Researcher: The target is a eukaryotic protein with a cytochrome b5 heme-binding domain: MSDKFQPKTAVQLDPPRDDPITIEELSKYDGEQSDKMYIAIKGTIFDVSHNIKAYGIGKGYHVLVGRDASRALGKSSLKPEDTDLAVSWDYSVLDERQLKVLDDWFTFFSNRYNIVGKVSNIPSTSSAAKN

The starting nanobody, numbered sequentially, is: QVQLQESGGGLVQAGGSLRLSCAASGRSISDFSMGWFRKAPGKEREFVAAIDALIGIIYYADSVKGRFAFSRDNAKNTVYLQMNSLKPEDTAVYYCVAMIGFDPDDDDPEYALYWGQGTQVTVSS

Backbone model:
């Protein structure tokens, strides 16, 4: 294998976009309010709309759609405490091992999905906001 | 860095059983989707069984459903493949793999992070 997480069939990816998208606007791209399904990882927004089998309504990963899923992916957890819109973006709680898992997911998405924006309004946490 | 070591292969008569083990070192298997793939002479490597890391659902190839059982022991950092009702067409080298996520509709092993060295299973008629 020449590169980690490369799909068997090469995917044609658009140039990345860095349009600012708020958490509220992101939440509308859930496959219900919009035909599009977006997931953010570490603030980078990916268009997962074409993968209905993984992310569509009623599918196991649908709970990640419309939000920054960094906490859930790093913790390997779909529990409400790790997927809730208010907290799912906050990956400052991850230890070194979990951060490696999150980075692997980021690479996996980057090889398969177009980047369509950046989350613009991540809420501050208390003393950890700048880390 | 993960190292995967398979064991439990061998020669068995058709209808027999074998249990494969895959011991991992370096990182916890709970960080990954874990799976088994196999390679028969003259064929492409093919998916056998896997567990999704987040959802915890176990998936099987149609050709092995009802005959093979995947299990995981996090305390021993080991996954297993119990193979029952073995057929000559199950003859292959079986590989343990660690993956980031698993899509049951995309059973392509090329996205696997780590591969074991493989263990030979030979089913005689």
């Amino acid at each position: 294998m020449s590169d980690k997480f490369q799909p068997k069939t090469a995917v044609q990816l658009d140039p990345p976009r860095d349009d600012p998208i708020t958490i509220e606007e992101l939440s509308k791209y859930d496959g219900e309010q919009s035909d599009k399904m977006y997931i953010a990882i570490k603030g980078t927004i990916f268009d997962v709309s074409h993968n209905i089998k993984a992310y569509g309504i009623g599918k196991g990963y649908h709970v990640l759609v419309g939000r920054d899923a960094s906490r859930a992916l790093g913790k390997s957890s779909l529990k409400p405490e790790d997927t809730d819109l208010a907290v799912s973006w906050d990956y400052s709680v991850l230890d070194e091992r979990q951060l490696k898992v999150l980075d692997d997911w980021f690479t996996f998405f980057s090889n398969r999905y177009n980047i369509v924006g950046k989350v613009s309004n991540i809420p501050s946490t208390s003393s950890a906001a700048k880390n | 860095q993960v190292q995967l070591q398979e064991s439990g292969g061998g020669l068995v008569q058709a209808g027999g059983s074998l249990r494969l083990s895959c011991a991992a070192s370096g990182r916890s298997i709970s960080d990954f989707s874990m799976g088994w793939f196999r390679k028969a002479p003259g064929k492409e490597r093919e998916f056998v069984a896997a567990i999704d890391a987040l959802i915890g659902i176990i998936y099987y190839a149609d050709s092995v459903k009802g005959r093979f059982a995947f299990s995981r022991d996090n305390a021993k950092n080991t996954v297993y493949l119990q193979m029952n009702s073995l057929k000559p067409e199950d003859t292959a080298v079986y590989y343990c793999v660690a993956m980031i996520g698993f899509d049951p509709d995309d059973d392509d092993p090329e996205y696997a992070l780590y591969w074991g060295q493989g263990t030979q299973v030979t089913v005689s008629s």

How does it sit?

Modeller: Every structure and binding outcome here is computed, not measured. In CDR1, binder D31 meets target R97 and V101. In CDR2, binder D52, L54 and I55 gather around target Y61. From CDR3, binder I100 lies against target F5, D104, W105 and F108, while other residues reach target K4, K8 and K53.

Researcher: We begin with R27K and L54V. Binder R27 grazes target K100, V101 and D104, and binder L54 rests on target Y61, S76, L78 and W105. What happens?

Modeller: The pair is predicted to weaken binding greatly, leaving no reliable pose. Shorter, branched valine may fit leucine's site poorly, but the two effects can't be separated. The starting sequence remains the working design.

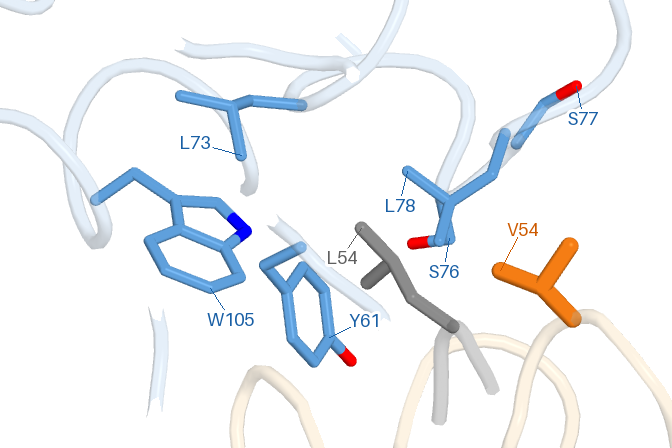
L54V beside target Y61, S76, L78 and W105, with the old side chain gray, the new one orange and target residues blue. Dashes in these pictures mark polar contacts in a single prediction; the text goes by what most predictions agree on, which may be fewer bonds.

Researcher: What about E110D in CDR3, where the glutamate brushes target Q6 and K8?

Modeller: Predicted binding is about the same, so it isn't kept. Aspartate makes no lasting contact, and binder D31 loses its packing on target R97. The glutamate's light touch probably contributes little here.

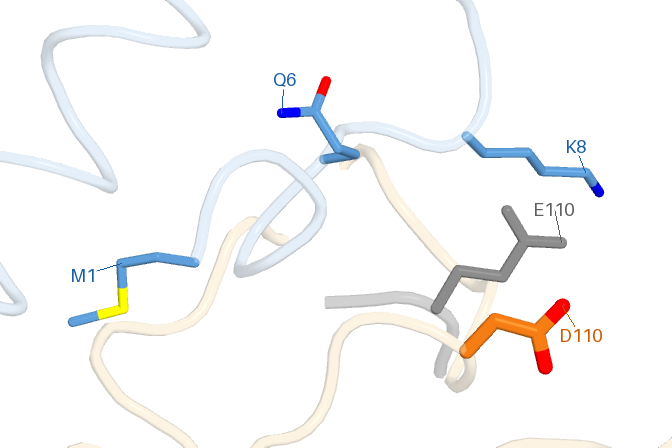
E110D with target M1, Q6 and K8.

Researcher: And L113M? That leucine lies against target K4 and F5.

Modeller: It makes little difference to predicted binding and is set aside. Methionine keeps only target F5, suggesting either hydrophobic side chain can cover that ring.

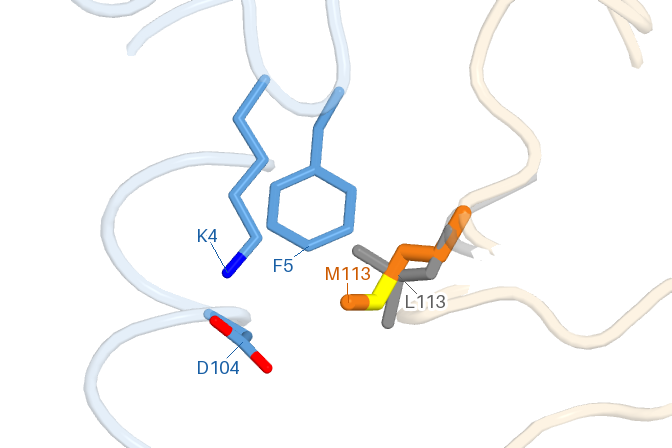
L113M with target K4, F5 and D104.

Researcher: Next is D31A. The aspartate contacts target V101 and forms a salt bridge with target R97.

Modeller: Binding is predicted to weaken sharply, and no dependable pose emerges. Alanine cannot pair with arginine, so the salt bridge likely helps anchor CDR1. D31 stays.

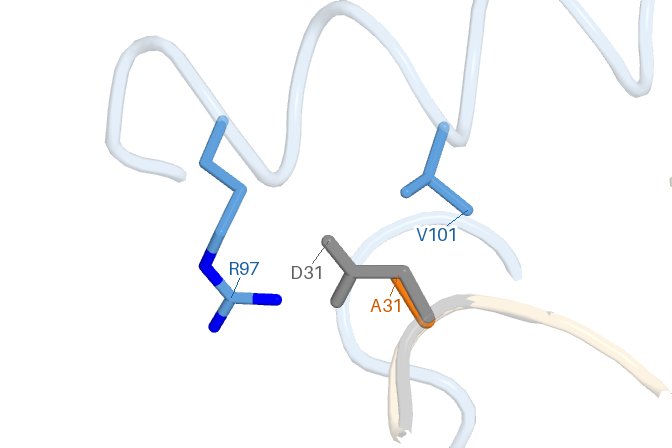
D31A with target R97 and V101.

Researcher: How does D103Y fare? This CDR3 aspartate only skims target N51.

Modeller: It is predicted to strengthen binding greatly and enters the working design. Tyrosine lies against target A54 and Y61 and hydrogen-bonds to target Y55, so its ring and hydroxyl seem to use surface that aspartate couldn't reach. Binder D105 and E110 also gain salt bridges to target K59 and R112 respectively, and binder R27 settles against target K100.

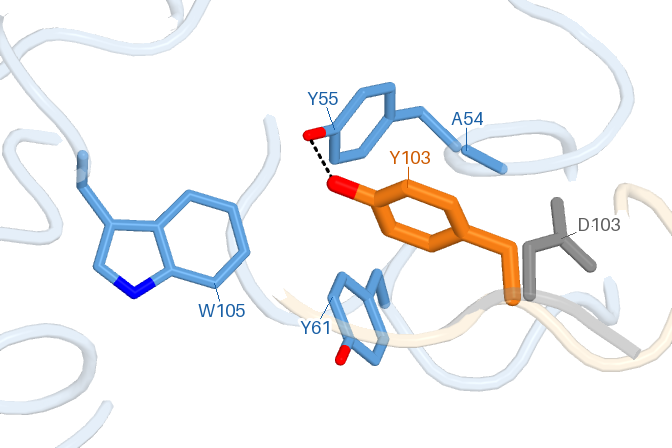
D103Y with target A54, Y55, Y61 and W105.

Researcher: Then D107V, at a CDR3 position with no consistent target contact?

Modeller: Stronger binding is predicted, so we carry it forward. Valine makes no consistent contact either, which leaves the gain unexplained. An effect on the loop's shape or charge is possible.

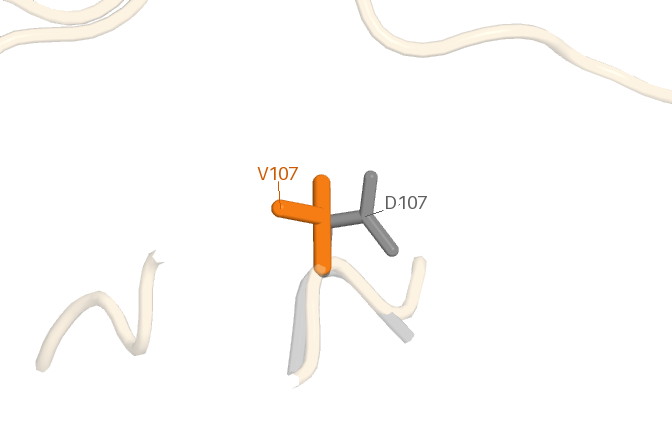
D107V, with no target residue close enough to draw.

Researcher: What does G101S do? The glycine just reaches target Y61 and W105.

Modeller: It is predicted to weaken binding severely, and glycine stays. Serine presses against target W105, while binder F102 loses its backbone hydrogen bond to target Y61. The loop probably needs glycine's small size or backbone freedom to place that bond.

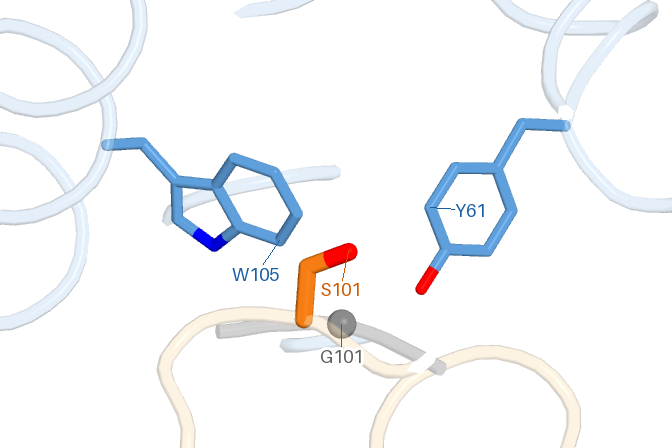
G101S with target Y61 and W105.

Researcher: This round pairs I55V with Y103S. Binder I55 touches target G60, Y61 and L78. Binder Y103 contacts target A54, Y55 and Y61, including the hydrogen bond to Y55.

Modeller: Together they are predicted to weaken binding heavily, with no trustworthy pose, and both are dropped. Losing the tyrosine ring is a plausible cause, though this round doesn't isolate it.

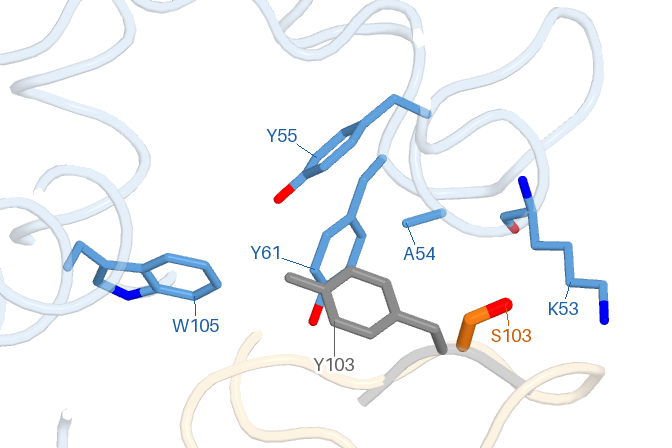
Y103S with target K53, A54, Y55, Y61 and W105.

Researcher: And Y103T alone, replacing the same tyrosine?

Modeller: Predicted binding falls steeply, so tyrosine remains. Of its three partners, threonine retains only target A54. Binder D106 and Y114 lose target K53 and K4, and gains at target F5 and K8 don't compensate. A small hydroxyl-bearing side chain apparently lacks the reach and surface needed.

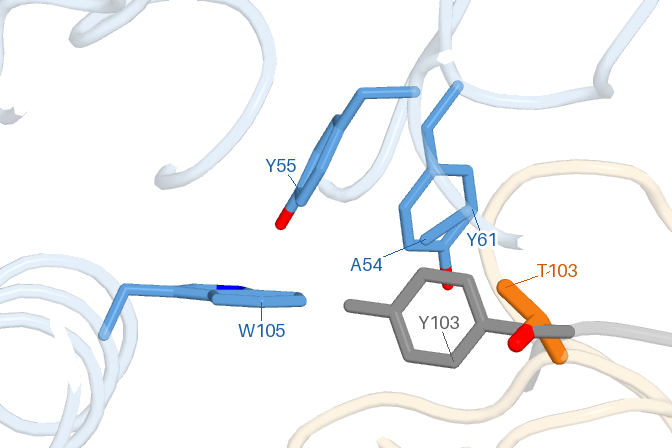
Y103T with target A54, Y55, Y61 and W105.

Researcher: Now I55S with I100L. Binder I55 sits on target G60, Y61 and L78, and binder I100 on target D104, W105 and F108.

Modeller: The combination is predicted to strengthen binding, and both join the working design. Serine only brushes target L78, while leucine keeps isoleucine's partners and adds target F5. Binder L54 gains a backbone-to-backbone hydrogen bond with target L78, and binder L113 reaches target F108, though binder Y103 loses its packing on target Y55. Leucine may suit the aromatic patch, or serine may let CDR2 settle, but neither can take sole credit.

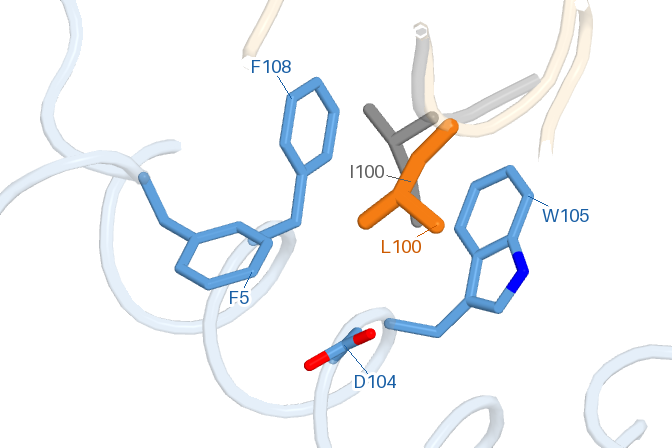
I100L with target F5, D104, W105 and F108.

Researcher: What of D52N? The aspartate both packs against and hydrogen-bonds to target Y61.

Modeller: Much weaker binding is predicted, so aspartate is retained. Asparagine keeps the hydrogen bond but not the packing, and binder R27 and L113 lose target K100 and F108. A charged carboxylate may be the better partner for the tyrosine hydroxyl.

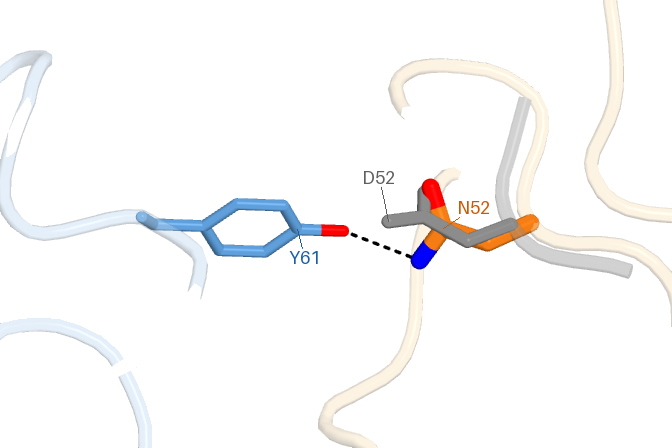
D52N with target Y61.

Researcher: Next, F102L, at the residue whose backbone hydrogen-bonds to target Y61.

Modeller: That is predicted to weaken binding, and we leave it out. The backbone bond survives, so the contacts offer no explanation. Perhaps the ring supports the loop's shape.

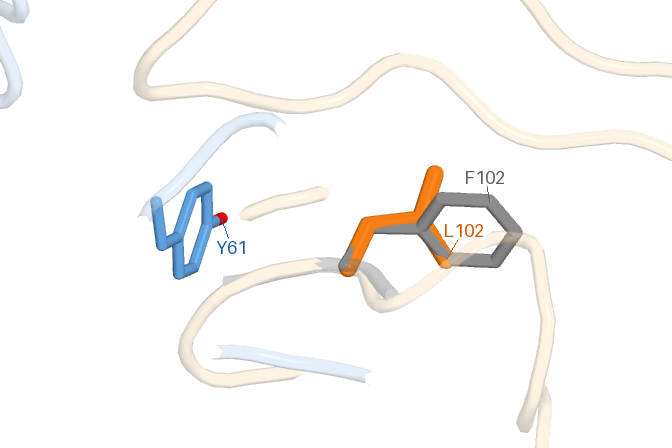
F102L with target Y61.

Researcher: How about L54H? The leucine nestles against target Y61, S76 and L78, with its backbone bonded to L78.

Modeller: Predicted binding drops substantially, and leucine stays. The pose shifts, putting histidine against target S77 and K79. Binder D52 loses target Y61 and binder D31 loses target V101, despite new contacts from binder F32 and L100. A rigid, polar ring seems ill suited to this largely hydrophobic site.

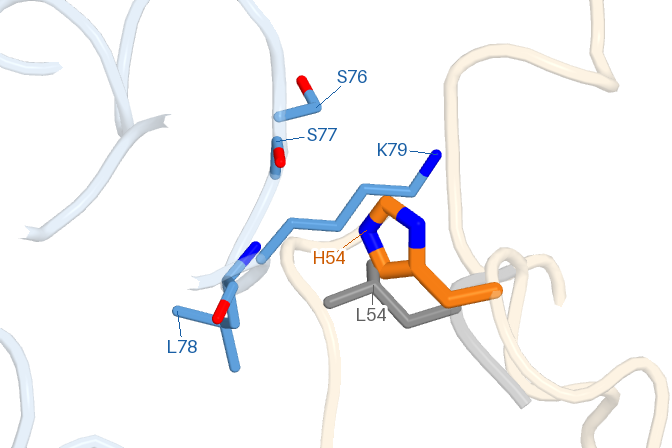
L54H with target S76, S77, L78 and K79.

Researcher: Consider F102Y with Y103L. Binder F102 has its backbone bond to target Y61, while binder Y103 touches target A54 and Y61 and bonds to target Y55.

Modeller: These are predicted to weaken binding, so neither is adopted. The new Y102 lies against target K53, A54 and Y61, but its backbone bond is gone, and L103 has no persistent contact. Moving the tyrosine one place along apparently recovers packing without the hydrogen bonds, although the individual effects are unresolved.

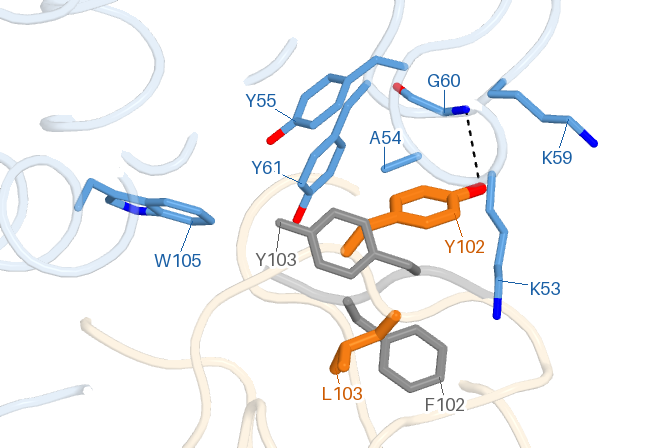
F102Y and Y103L with target K53, A54, Y55 and Y61.

Researcher: What about R27K with Y114V? Binder R27 now forms a salt bridge with target D104 and lies against target K100, despite their like charges. Binder Y114 rests on target K4.

Modeller: The pair is predicted to weaken binding markedly and is discarded. Neither replacement holds a contact, and binder L113 loses target F108, though contacts appear elsewhere with target K53, S76 and W105. Arginine's broad charged tip and tyrosine's ring may both matter, but neither is changed alone.

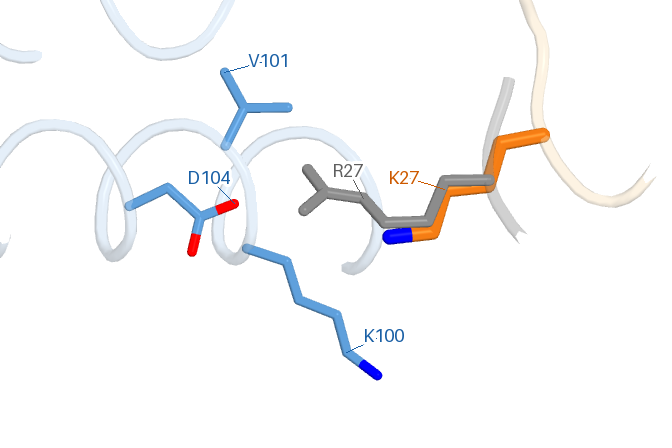
R27K with target K100, V101 and D104.

Researcher: And L54M, replacing the leucine against target Y61, S76 and L78?

Modeller: Predicted binding is essentially unchanged, so the working design stands. Methionine preserves those contacts and the backbone bond, and adds target L73. A flexible hydrophobic chain seems to fit, without benefiting from its extra reach.

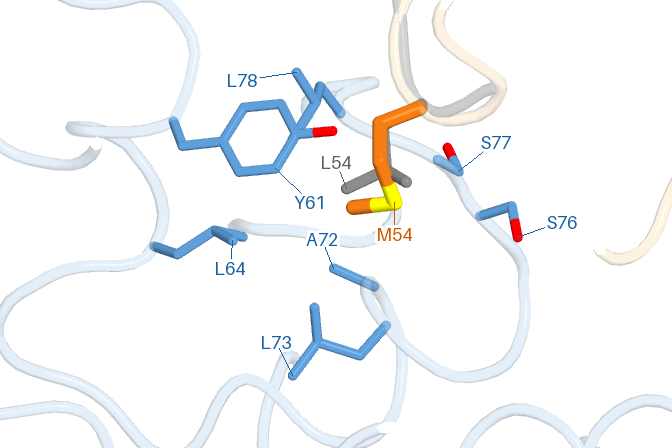
L54M with target Y61, L73, S76 and L78.

Researcher: Which design comes out best overall?

Modeller: The one carrying I55S, I100L, D103Y and D107V, with a confidently modelled interface and far stronger predicted binding than the start: QVQLQESGGGLVQAGGSLRLSCAASGRSISDFSMGWFRKAPGKEREFVAAIDALSGIIYYADSVKGRFAFSRDNAKNTVYLQMNSLKPEDTAVYYCVAMLGFYPDDVDPEYALYWGQGTQVTVSS

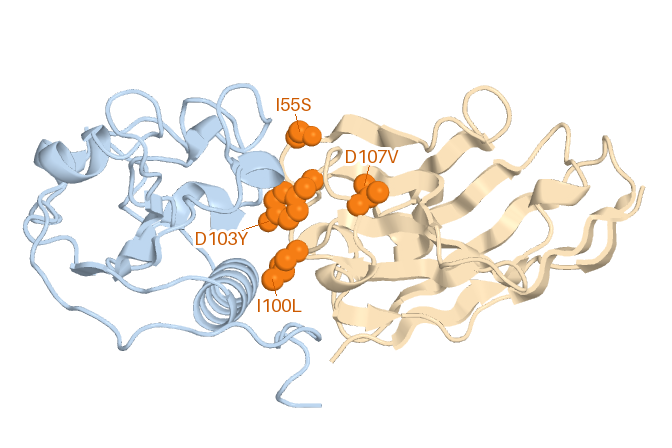
The final complex, with the target pale blue, the binder pale orange and the changed side chains as orange spheres.

Researcher: So what does this target want from a binder?

Modeller: The predictions favor surrounding target Y61 with binder D52, a leucine or methionine at 54, the backbone of F102 and a tyrosine at 103 that also bonds to target Y55. They favor glycine at binder 101 and phenylalanine at 102, probably to shape that loop.

Binder L100 and L113 cover the aromatic patch of target F5, W105 and F108, and binder D31 supplies an acid for target R97. Serine at binder 55 is favored together with L100, and valine at 107 for reasons unclear. Binder R27 and Y114 are worth keeping, on evidence from paired changes only.

The predictions argue against removing the charge at binder 31 or 52, adding a side chain at 101, shrinking 103 or putting histidine at 54.